Reshaping a nanobody against shikimate dehydrogenase

The target, shikimate dehydrogenase (NADP(+)) from Acinetobacter: MININGKTKLIALIGDPIEKAKTPELMNQLLEERGLLGEYIAIGFHISPEHLKDAIEGIKKIHNFVGAVVTMPHKQQIISLIDSCESEVKFIEACNLIYRQPDASLHGYNFDGVGFVAGLKSNGYVLKNKRCVLMGAGGAASAIAYALLAEECLELNILNRSHERAEKLKHHLLEAKFKNITIKINEKVVEHFDLLINATPLGMNETDPLPTTEDIIKKAKMVAECVVTVEKTKLLTLAEQHTQIHLGKAMLEGQLGLMLDLFVRGRR

The starting nanobody, numbered sequentially along the chain: EVQLVESGGGLVQAGGSLRLSCAASGSISSALGMGWYRQAPGKQRVVVASINSFGSTDYSNSVKGRFTISRDNAKNTVYLQMNSLKPEDTAVYYCWLWETPSDDYWGQGTQVTVSS

Predicted complex (target, then binder):
């Protein structure tokens, strides 16, 4: 039986709605594996957008609150309610984690990009000097692109139906001034490369088209998925016939691993 | 700092089995990831099998169905069960542990030689 008492520290999931979110269960699973369940507990905080400001002000006064994972619809609004944040939050313009510092201030993070990277790294994949092809130019693609550049990948080829959106992302990434990185847009894929990443929503529904061609898939040493609504998307089912695959589940598990590490070990 | 010590390597005939062990000097229960790499003569070190903090495993295509990674948190040990060994599996096998976002550790390696 878990011992919940006055020493128990709180990790929250903040969102609206939250009853179907798996984050609290998965966080508590990790806590149990580490022998920390009861010392910490993860729980959902169902907070509507119009009450978020007041709730955050109250949460700052709860001394045993450690932090929260923040999900929709609060990822943008929360930024104006916290005290400081990491560079990736400013780049992505979304925050999915708040951490309570010793002085009670709240510091924001976005783990979407670094979580994707953590999933790869926990499976032993090294991103430095890798040639990457990224499909998409939306929020997930932006987060992942930023994280890939921070890992010092060699080349990033952004494939997106809207050339304009891909140009905007490239321009935004160049402003971050990462070193020794080549960013291409809709470049024809003629050579083998290291990592193909689906950062589009294609694959969430069984009827969705493939996000790219089999020809491109065959040239990748690994194909990675961000879609987590199914265990193995149509993209990955095709890809594993030719190459190594990386499931969307690994991104989620990597992200939660990093988040829990922060909550338990603290900021460095 | 965590030290990793591999054992269980050796010479085996094709079709045979070996079990590699990696003993860690500290707790492995909080590791972000753990795994086995191998380096064949004249080639790059490549990942063979991994296990993450949730216990989810992943394998390179060359070893799927033949190798199994597992861990024992109470003993701070990671294992690689290698079945149906092939001459192509000949390599130095390295244990790897990703403890924190900034810290990872490597063992010294253990030689596996598969004779035909």
């Amino acid at each position: 039986m878990i011992n919940i008492n006055g020493k128990t520290k709180l990790i929250a999931l903040i969102g609206d709605p939250i009853e179907k979110a798996k984050t609290p269960e998965l966080m508590n699973q990790l806590l149990e594996e580490r022998g920390l369940l009861g010392e910490y507990i993860a729980i959902g905080f169902h907070i509507s957008p119009e009450h978020l400001k007041d709730a955050i002000e109250g949460i700052k006064k709860i001394h045993n609150f450690v932090g929260a994972v923040v999900t929709m619809p609060h990822k943008q609004q929360i930024i104006s309610l916290i005290d400081s944040c990491e560079s990736e939050v400013k780049f992505i313009e979304a925050c999915n984690l708040i951490y309570r510092q010793p002085d009670a201030s709240l510091h924001g993070y976005n783990f979407d990009g670094v979580g994707f990277v953590a999933g790869l790294k926990s499976n032993g994949y090294v991103l430095k000097n890798k040639r990457c092809v990224l499909m998409g130019a939306g929020g997930a693609a932006s987060a992942i692109a930023y994280a890939l550049l921070a890992e010092e990948c060699l080349e990033l080829n952004i494939l997106n139906r809207s050339h304009e959106r891909a140009e905007k992302l490239k321009h935004h990434l160049l402003e971050a001034k990462f070193k020794n990185i080549t960013i291409k847009i809709n470049e024809k894929v003629v050579e083998h490369f290291d990592l193909l990443i689906n950062a589009t929503p294609l694959g969430m529904n069984e009827t969705d088209p493939l996000p790219t061609t089999e020809d491109i898939i065959k040239k990748a040493k690994m194909v990675a998925e961000c879609v987590v609504t199914v265990e193995k998307t149509k993209l990955l089912t095709l890809a594993e016939q030719h190459t190594q695959i990386h499931l969307g589940k690994a991104m989620l598990e990597g992200q939660l691993g990093l988040m829990l590490d922060l909550f338990v070990r603290g900021r460095r | 700092e965590v030290q990793l010590v591999e054992s269980g390597g050796g010479l085996v005939q094709a079709g045979g089995s070996l079990r590699l062990s990696c003993a860690a000097s500290g707790s492995i229960s909080s590791a972000l990831g753990m795994g086995w790499y191998r380096q064949a003569p004249g080639k790059q070190r490549v990942v063979v099998a991994s296990i993450n903090s949730f216990g989810s495993t992943d394998y390179s295509n060359s070893v799927k169905g033949r190798f199994t990674i597992s861990r024992d948190n109470a003993k701070n040990t990671v294992y690689l069960q290698m079945n149906s060994l092939k001459p192509e599996d000949t390599a130095v096998y390295y244990c790897w542990l990703w403890e924190t976002p900034s810290d990872d550790y490597w063992g010294q390696g253990t030689q596996v030689t598969v004779s035909s």

Every structure and outcome here is a computer prediction, unconfirmed by experiment.

True or false: D103K in the nanobody weakens predicted binding? True, and sharply, so the starting design remains the incumbent. Asp103 in CDR3 has no steady target contact, yet with lysine the complex cannot be placed reliably. The contacts do not explain this.

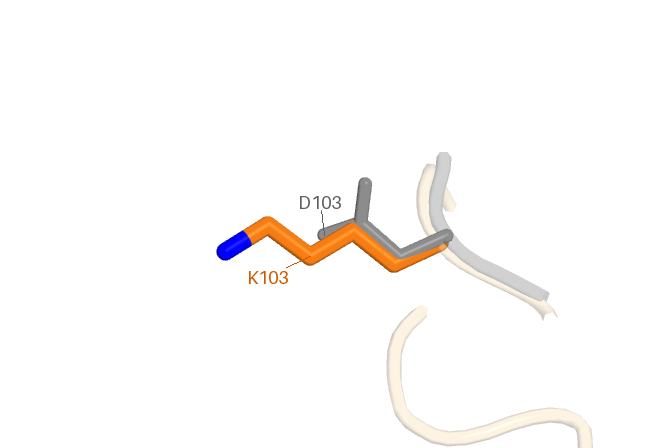
D103K on the earlier pose, with the old side chain gray and the new orange; target residues, elsewhere blue, are too distant to draw. In every panel, a dashed line is a polar contact in that particular model; the text goes by what most predictions agree on, which may be fewer bonds.

Could M34Y, F54Y and S56W cost the binder some grip? Yes, the predicted grip loosens greatly, and the pose becomes uncertain. In CDR2, Phe54 nestles against the target's Leu26, Gln29, Leu30, Glu253 and Leu256, while Ser56 hydrogen-bonds to Glu253. Larger side chains may crowd this site, though CDR1's Met34, which grazes the target's Ser122, changes too.

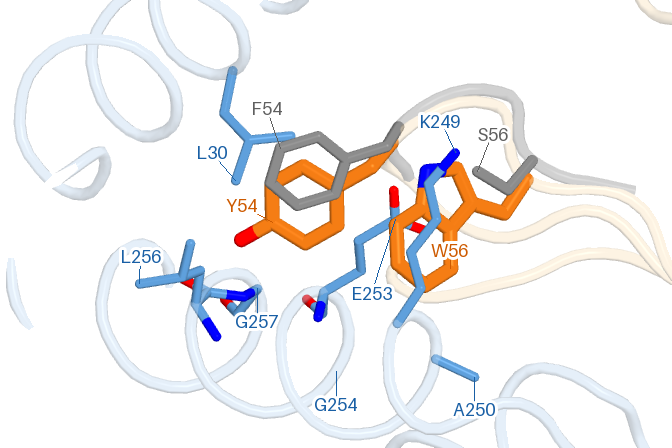
F54Y and S56W on the earlier pose, near target Leu30, Lys249, Glu253 and Leu256.

Are S50G and F54K harmful or helpful? Very harmful in the prediction, with no dependable pose. Glycine removes the CDR2 hydroxyl that bonds to the target's Asn123, and lysine brings charge to a leucine-rich patch. Either could be responsible.

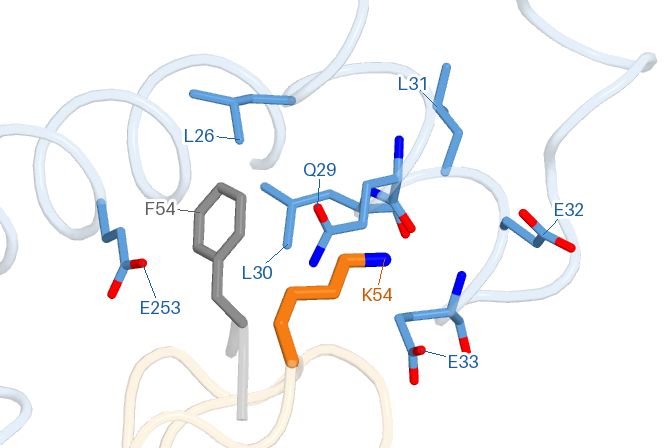
F54K on the earlier pose, near target Leu26, Gln29, Leu30 and Glu253.

What would you expect from L32T with E99R? Expect much weaker binding and an unsettled complex. Leu32 in CDR1 rests on the target's Gly257 and Leu258, which a shorter, polar threonine probably covers poorly. Meanwhile, CDR3's Glu99 brushes the target's Arg265, where arginine could bring repulsion.

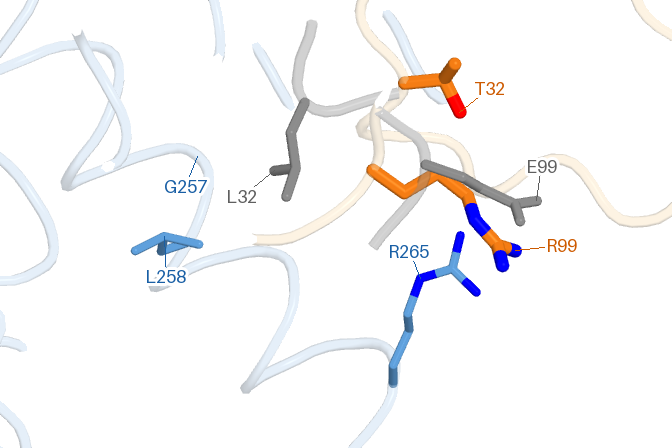
L32T and E99R on the earlier pose, near target Gly257, Leu258 and Arg265.

Is the S53L, F54Y, P101E variant predicted to strengthen or weaken binding? To weaken it severely, leaving no trustworthy pose. Ser53 in CDR2 skims the target's Leu30 and Gly257, and Pro101 in CDR3 its Lys121, Leu258 and Asp261. Tyrosine again adds a hydroxyl to Phe54's oily contact, but the round cannot separate these replacements.

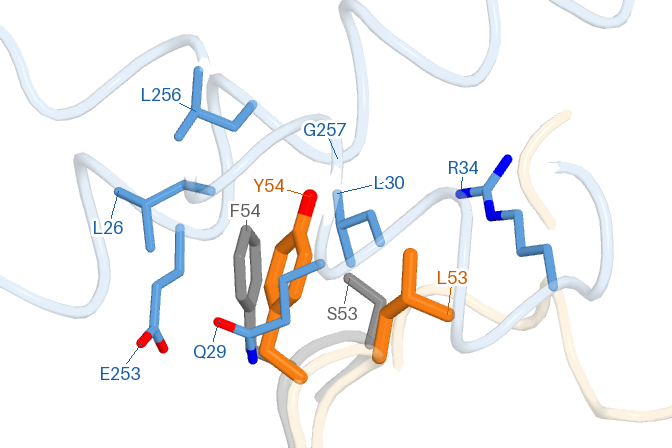
F54Y and S53L on the earlier pose, near target Leu26, Leu30, Glu253 and Gly257.

True or false: S29N with G33Q weakens predicted binding? True, by a wide margin, and the pose is unresolved. Both CDR1 residues make only glancing contact, Ser29 with the target's Glu33 and Arg34, and Gly33 with its Ser122. Glutamine may be too long for that gap, though neither replacement is tried alone.

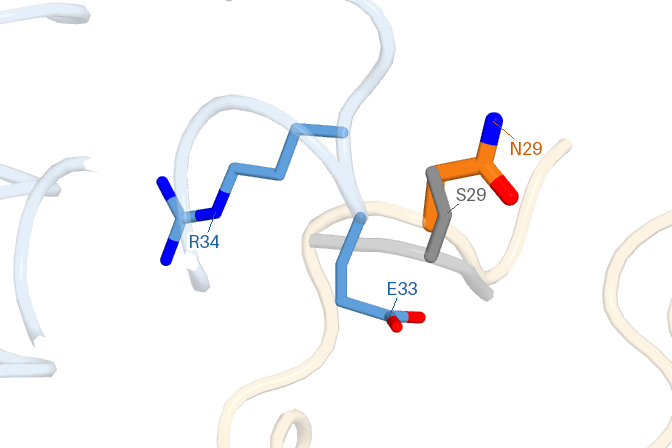
S29N on the earlier pose, near target Glu33 and Arg34.

Could S50R, N52Q, S56D and D58L loosen the grip? Yes, drastically in the model, which finds no convincing arrangement. The binder's Ser50 and Asp58 meet the target's Asn123, while Asn52 and Ser56 hydrogen-bond to its Glu253. This much of CDR2 changing obscures the cause, but aspartate cannot normally donate a hydrogen bond to glutamate.

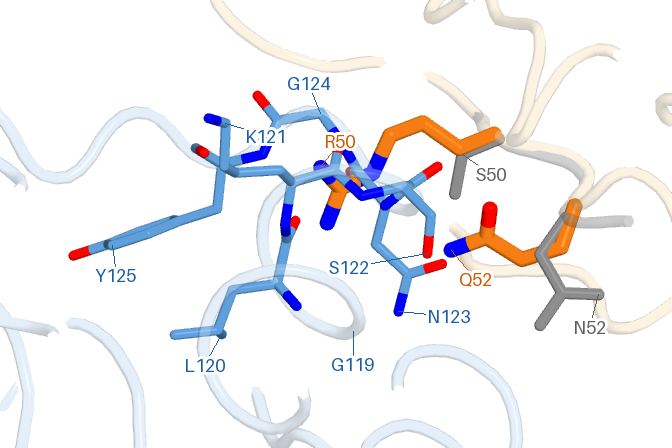
S50R and N52Q on the earlier pose, near target Lys121, Ser122, Asn123 and Gly124.

Are S29W, W96E, W98Y and E99W harmful or helpful? Predicted to be very harmful, with the pose in doubt. CDR3's Trp96 covers the target's Ser122 and Gly124, and Trp98 its Ala118, Lys121 and Ser122. Trading Trp96's ring for a charge is one plausible cause, and new bulk at the binder's lightly touching positions 29 and 99 is another.

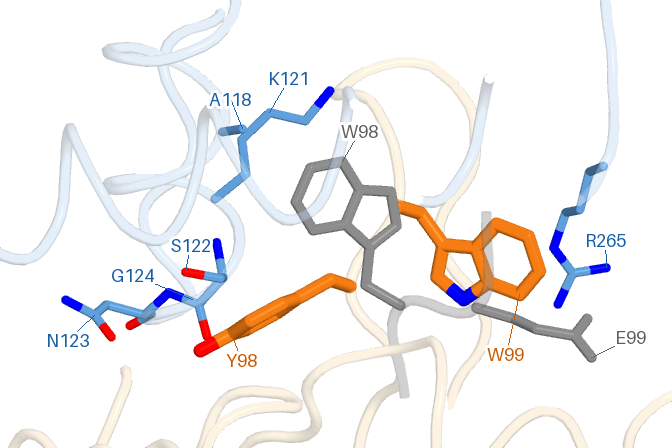
W98Y and E99W on the earlier pose, near target Ala118, Lys121, Ser122 and Arg265.

What would you expect from L32T, M34K, S56G and Y59R? Expect far weaker binding, without a reliable pose. Leu32's nonpolar contact and Ser56's hydroxyl are again sacrificed, perhaps at a cost. The binder's Tyr59 bonds to the target's Gln244 through its backbone, which arginine could in principle preserve.

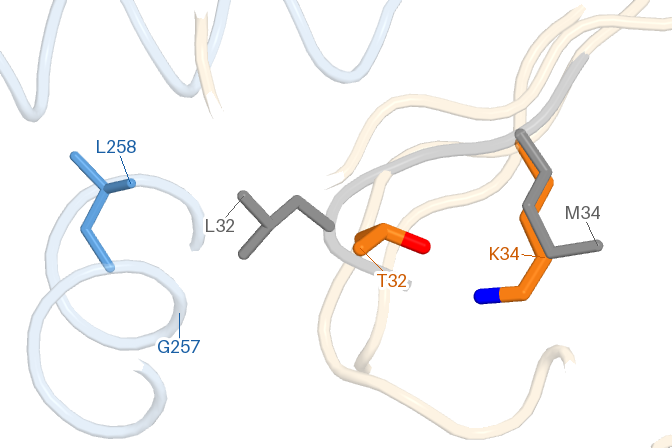
L32T and M34K on the earlier pose, near target Gly257 and Leu258.

Is the S50V, F54W, D58N variant predicted to strengthen or weaken binding? To weaken it greatly, with no clear placement. Valine lacks Ser50's hydroxyl, tryptophan may overfill Phe54's site, and asparagine removes a charge beside the target's Asn123. Their separate effects are unknown.

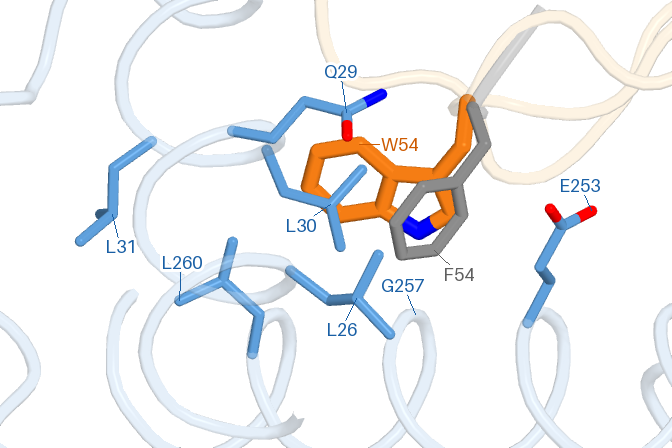
F54W on the earlier pose, near target Leu26, Gln29, Leu30 and Glu253.

True or false: S30D weakens predicted binding? True, heavily, and the pose is again uncertain, leaving the starting design still the incumbent. Ser30 in CDR1 lies against the target's Arg34 and hydrogen-bonds to its Arg265. Aspartate looks like a natural partner for arginines, so charge does not explain this; size or loop shape might.

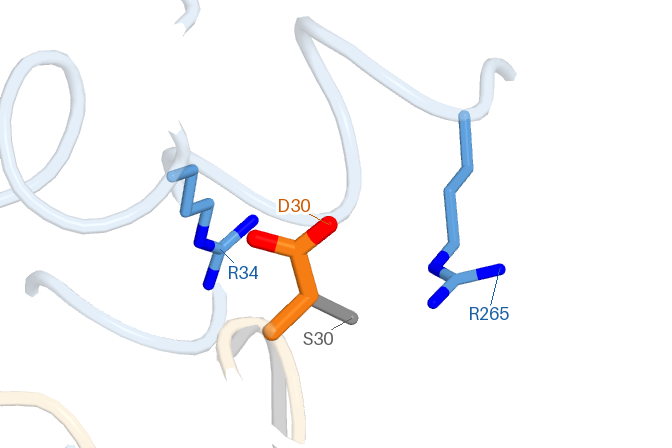
S30D on the earlier pose, near target Arg34 and Arg265.

Could S30G cost the binder some grip? No, the predicted grip tightens, and this becomes the incumbent. Glycine gives up the bond to the target's Arg265 and merely grazes Arg34. That bond is evidently dispensable, and the loop may benefit from extra room or backbone freedom.

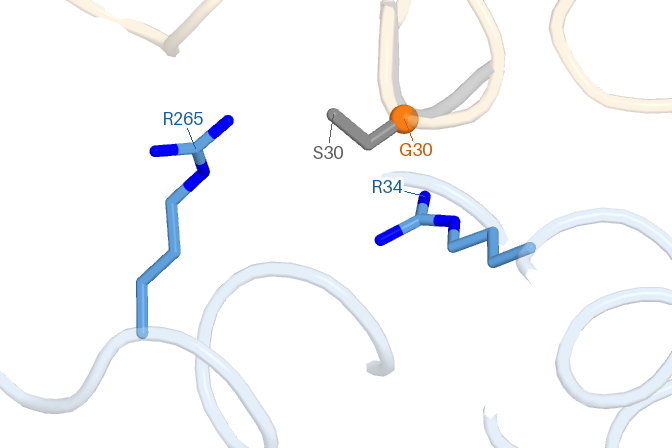
S30G near target Arg34 and Arg265.

Are D58F and S102R harmful or helpful? Helpful in the prediction, and both are kept. Where Asp58 met only the target's Asn123, phenylalanine also reaches Met222 and Gln244, suggesting that a broad ring suits this surface. In CDR3, Ser102 had no steady contact, whereas arginine bonds to the backbone of the target's Arg268 and lies against Arg267 despite their like charges. Neither replacement earns the credit alone.

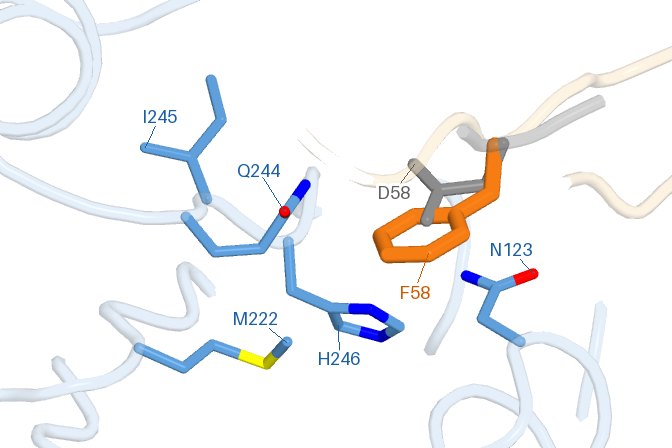
D58F near target Asn123, Met222 and Gln244.

What would you expect from S53A, W98L and P101L? Expect stronger binding, and all three join the incumbent. Ala53 stays marginal, and Leu98 keeps only Lys121 of the tryptophan's target partners. Pro101 had lain against the target's Leu258 and Asp261; leucine meets Ala118 and Leu258 and hydrogen-bonds through its backbone to Lys121. Perhaps the slimmer residue 98 makes room for leucine on this nonpolar patch, though no variant isolates either.

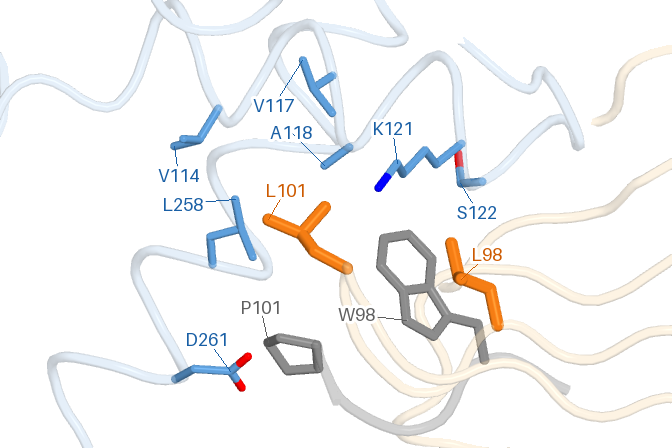
P101L and W98L near target Val114, Ala118, Lys121 and Leu258.

Is A31Y predicted to strengthen or weaken binding? Neither; it stays about the same, and the incumbent stands. This CDR1 position has no steady target contact as alanine or tyrosine, so the ring seems to add nothing. Elsewhere, the binder's Ser56 loses a hydrogen bond to the target's Lys249.

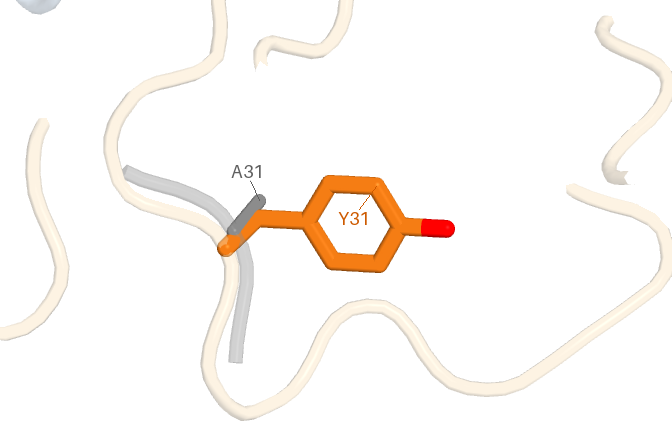
A31Y, with no target residue close enough to draw.

True or false: A31Y, G33A, D103K and D104E together weaken predicted binding? False, they strengthen it, and all are carried forward. Where Gly33 grazed the target's Ser122, alanine sits against it. The binder's Leu101 also gains the target's Val114, while its Tyr37 lets go of Gly124. The other replacements make no steady contact, so alanine's methyl is a plausible but unproven cause. D103K, so damaging in the first round, is tolerated in this setting.

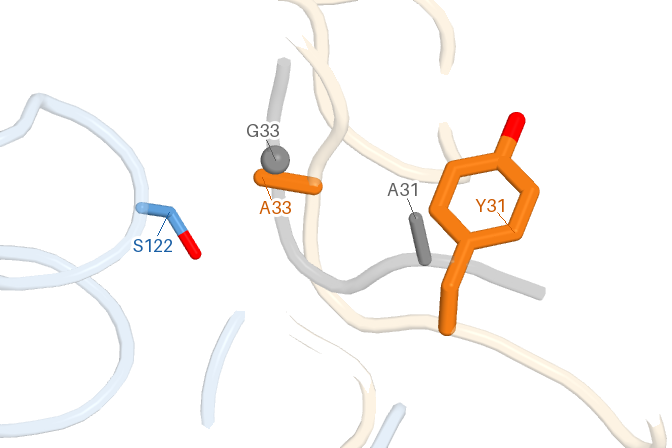
G33A and A31Y, with target Ser122.

Could L32N, S50K, F54L and L101F loosen the grip? Yes, the predicted loss is large, no credible pose remains, and the incumbent stays. Leu32, Phe54 and Leu101 all supply nonpolar contact, with Leu101 now against the target's Val114, Val117 and Ala118, while Ser50 bonds to the backbone of its Ser122. Altering polarity or size at any of them could spoil the fit.

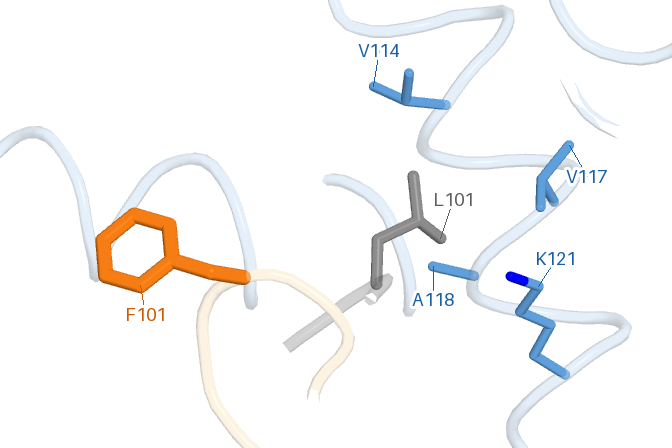
L101F on the earlier pose, near target Val114, Val117, Ala118 and Lys121.

The best design is therefore the sixteenth round's, predicted to bind far better than the start, with a confidently modelled interface: EVQLVESGGGLVQAGGSLRLSCAASGSISGYLAMGWYRQAPGKQRVVVASINAFGSTFYSNSVKGRFTISRDNAKNTVYLQMNSLKPEDTAVYYCWLLETLRKEYWGQGTQVTVSS

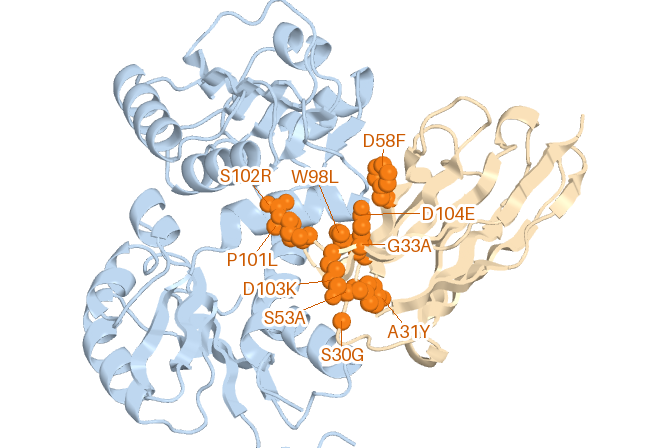
The final complex, with target pale blue, binder pale orange and changed side chains as orange spheres.

What does this target want? The predictions favor nonpolar side chains on its helices: the binder's Phe54 against Leu26, Leu30 and Leu256, its Leu32 against Gly257 and Leu258, and its Leu101 against Val114, Val117 and Ala118. The binder's Ala33, Trp96, Leu98, Phe58 and Val47 cover the target's stretch from Lys121 to Gly124.

They also favor compact hydrogen-bond donors, with the binder's Ser50 facing the backbone of Ser122, and its Asn52 and Ser56 facing Glu253. In the final model, the binder's Arg71 and Arg102 form salt bridges with the target's Glu33 and Glu151 respectively, although Arg102 sits near the like-charged Lys121.

At binder position 30, the predictions favor glycine and disfavor aspartate. They counsel against polar residues at 32 and against replacing Ser50, Phe54 or Ser56, with the caution that those positions only ever change in combination with others.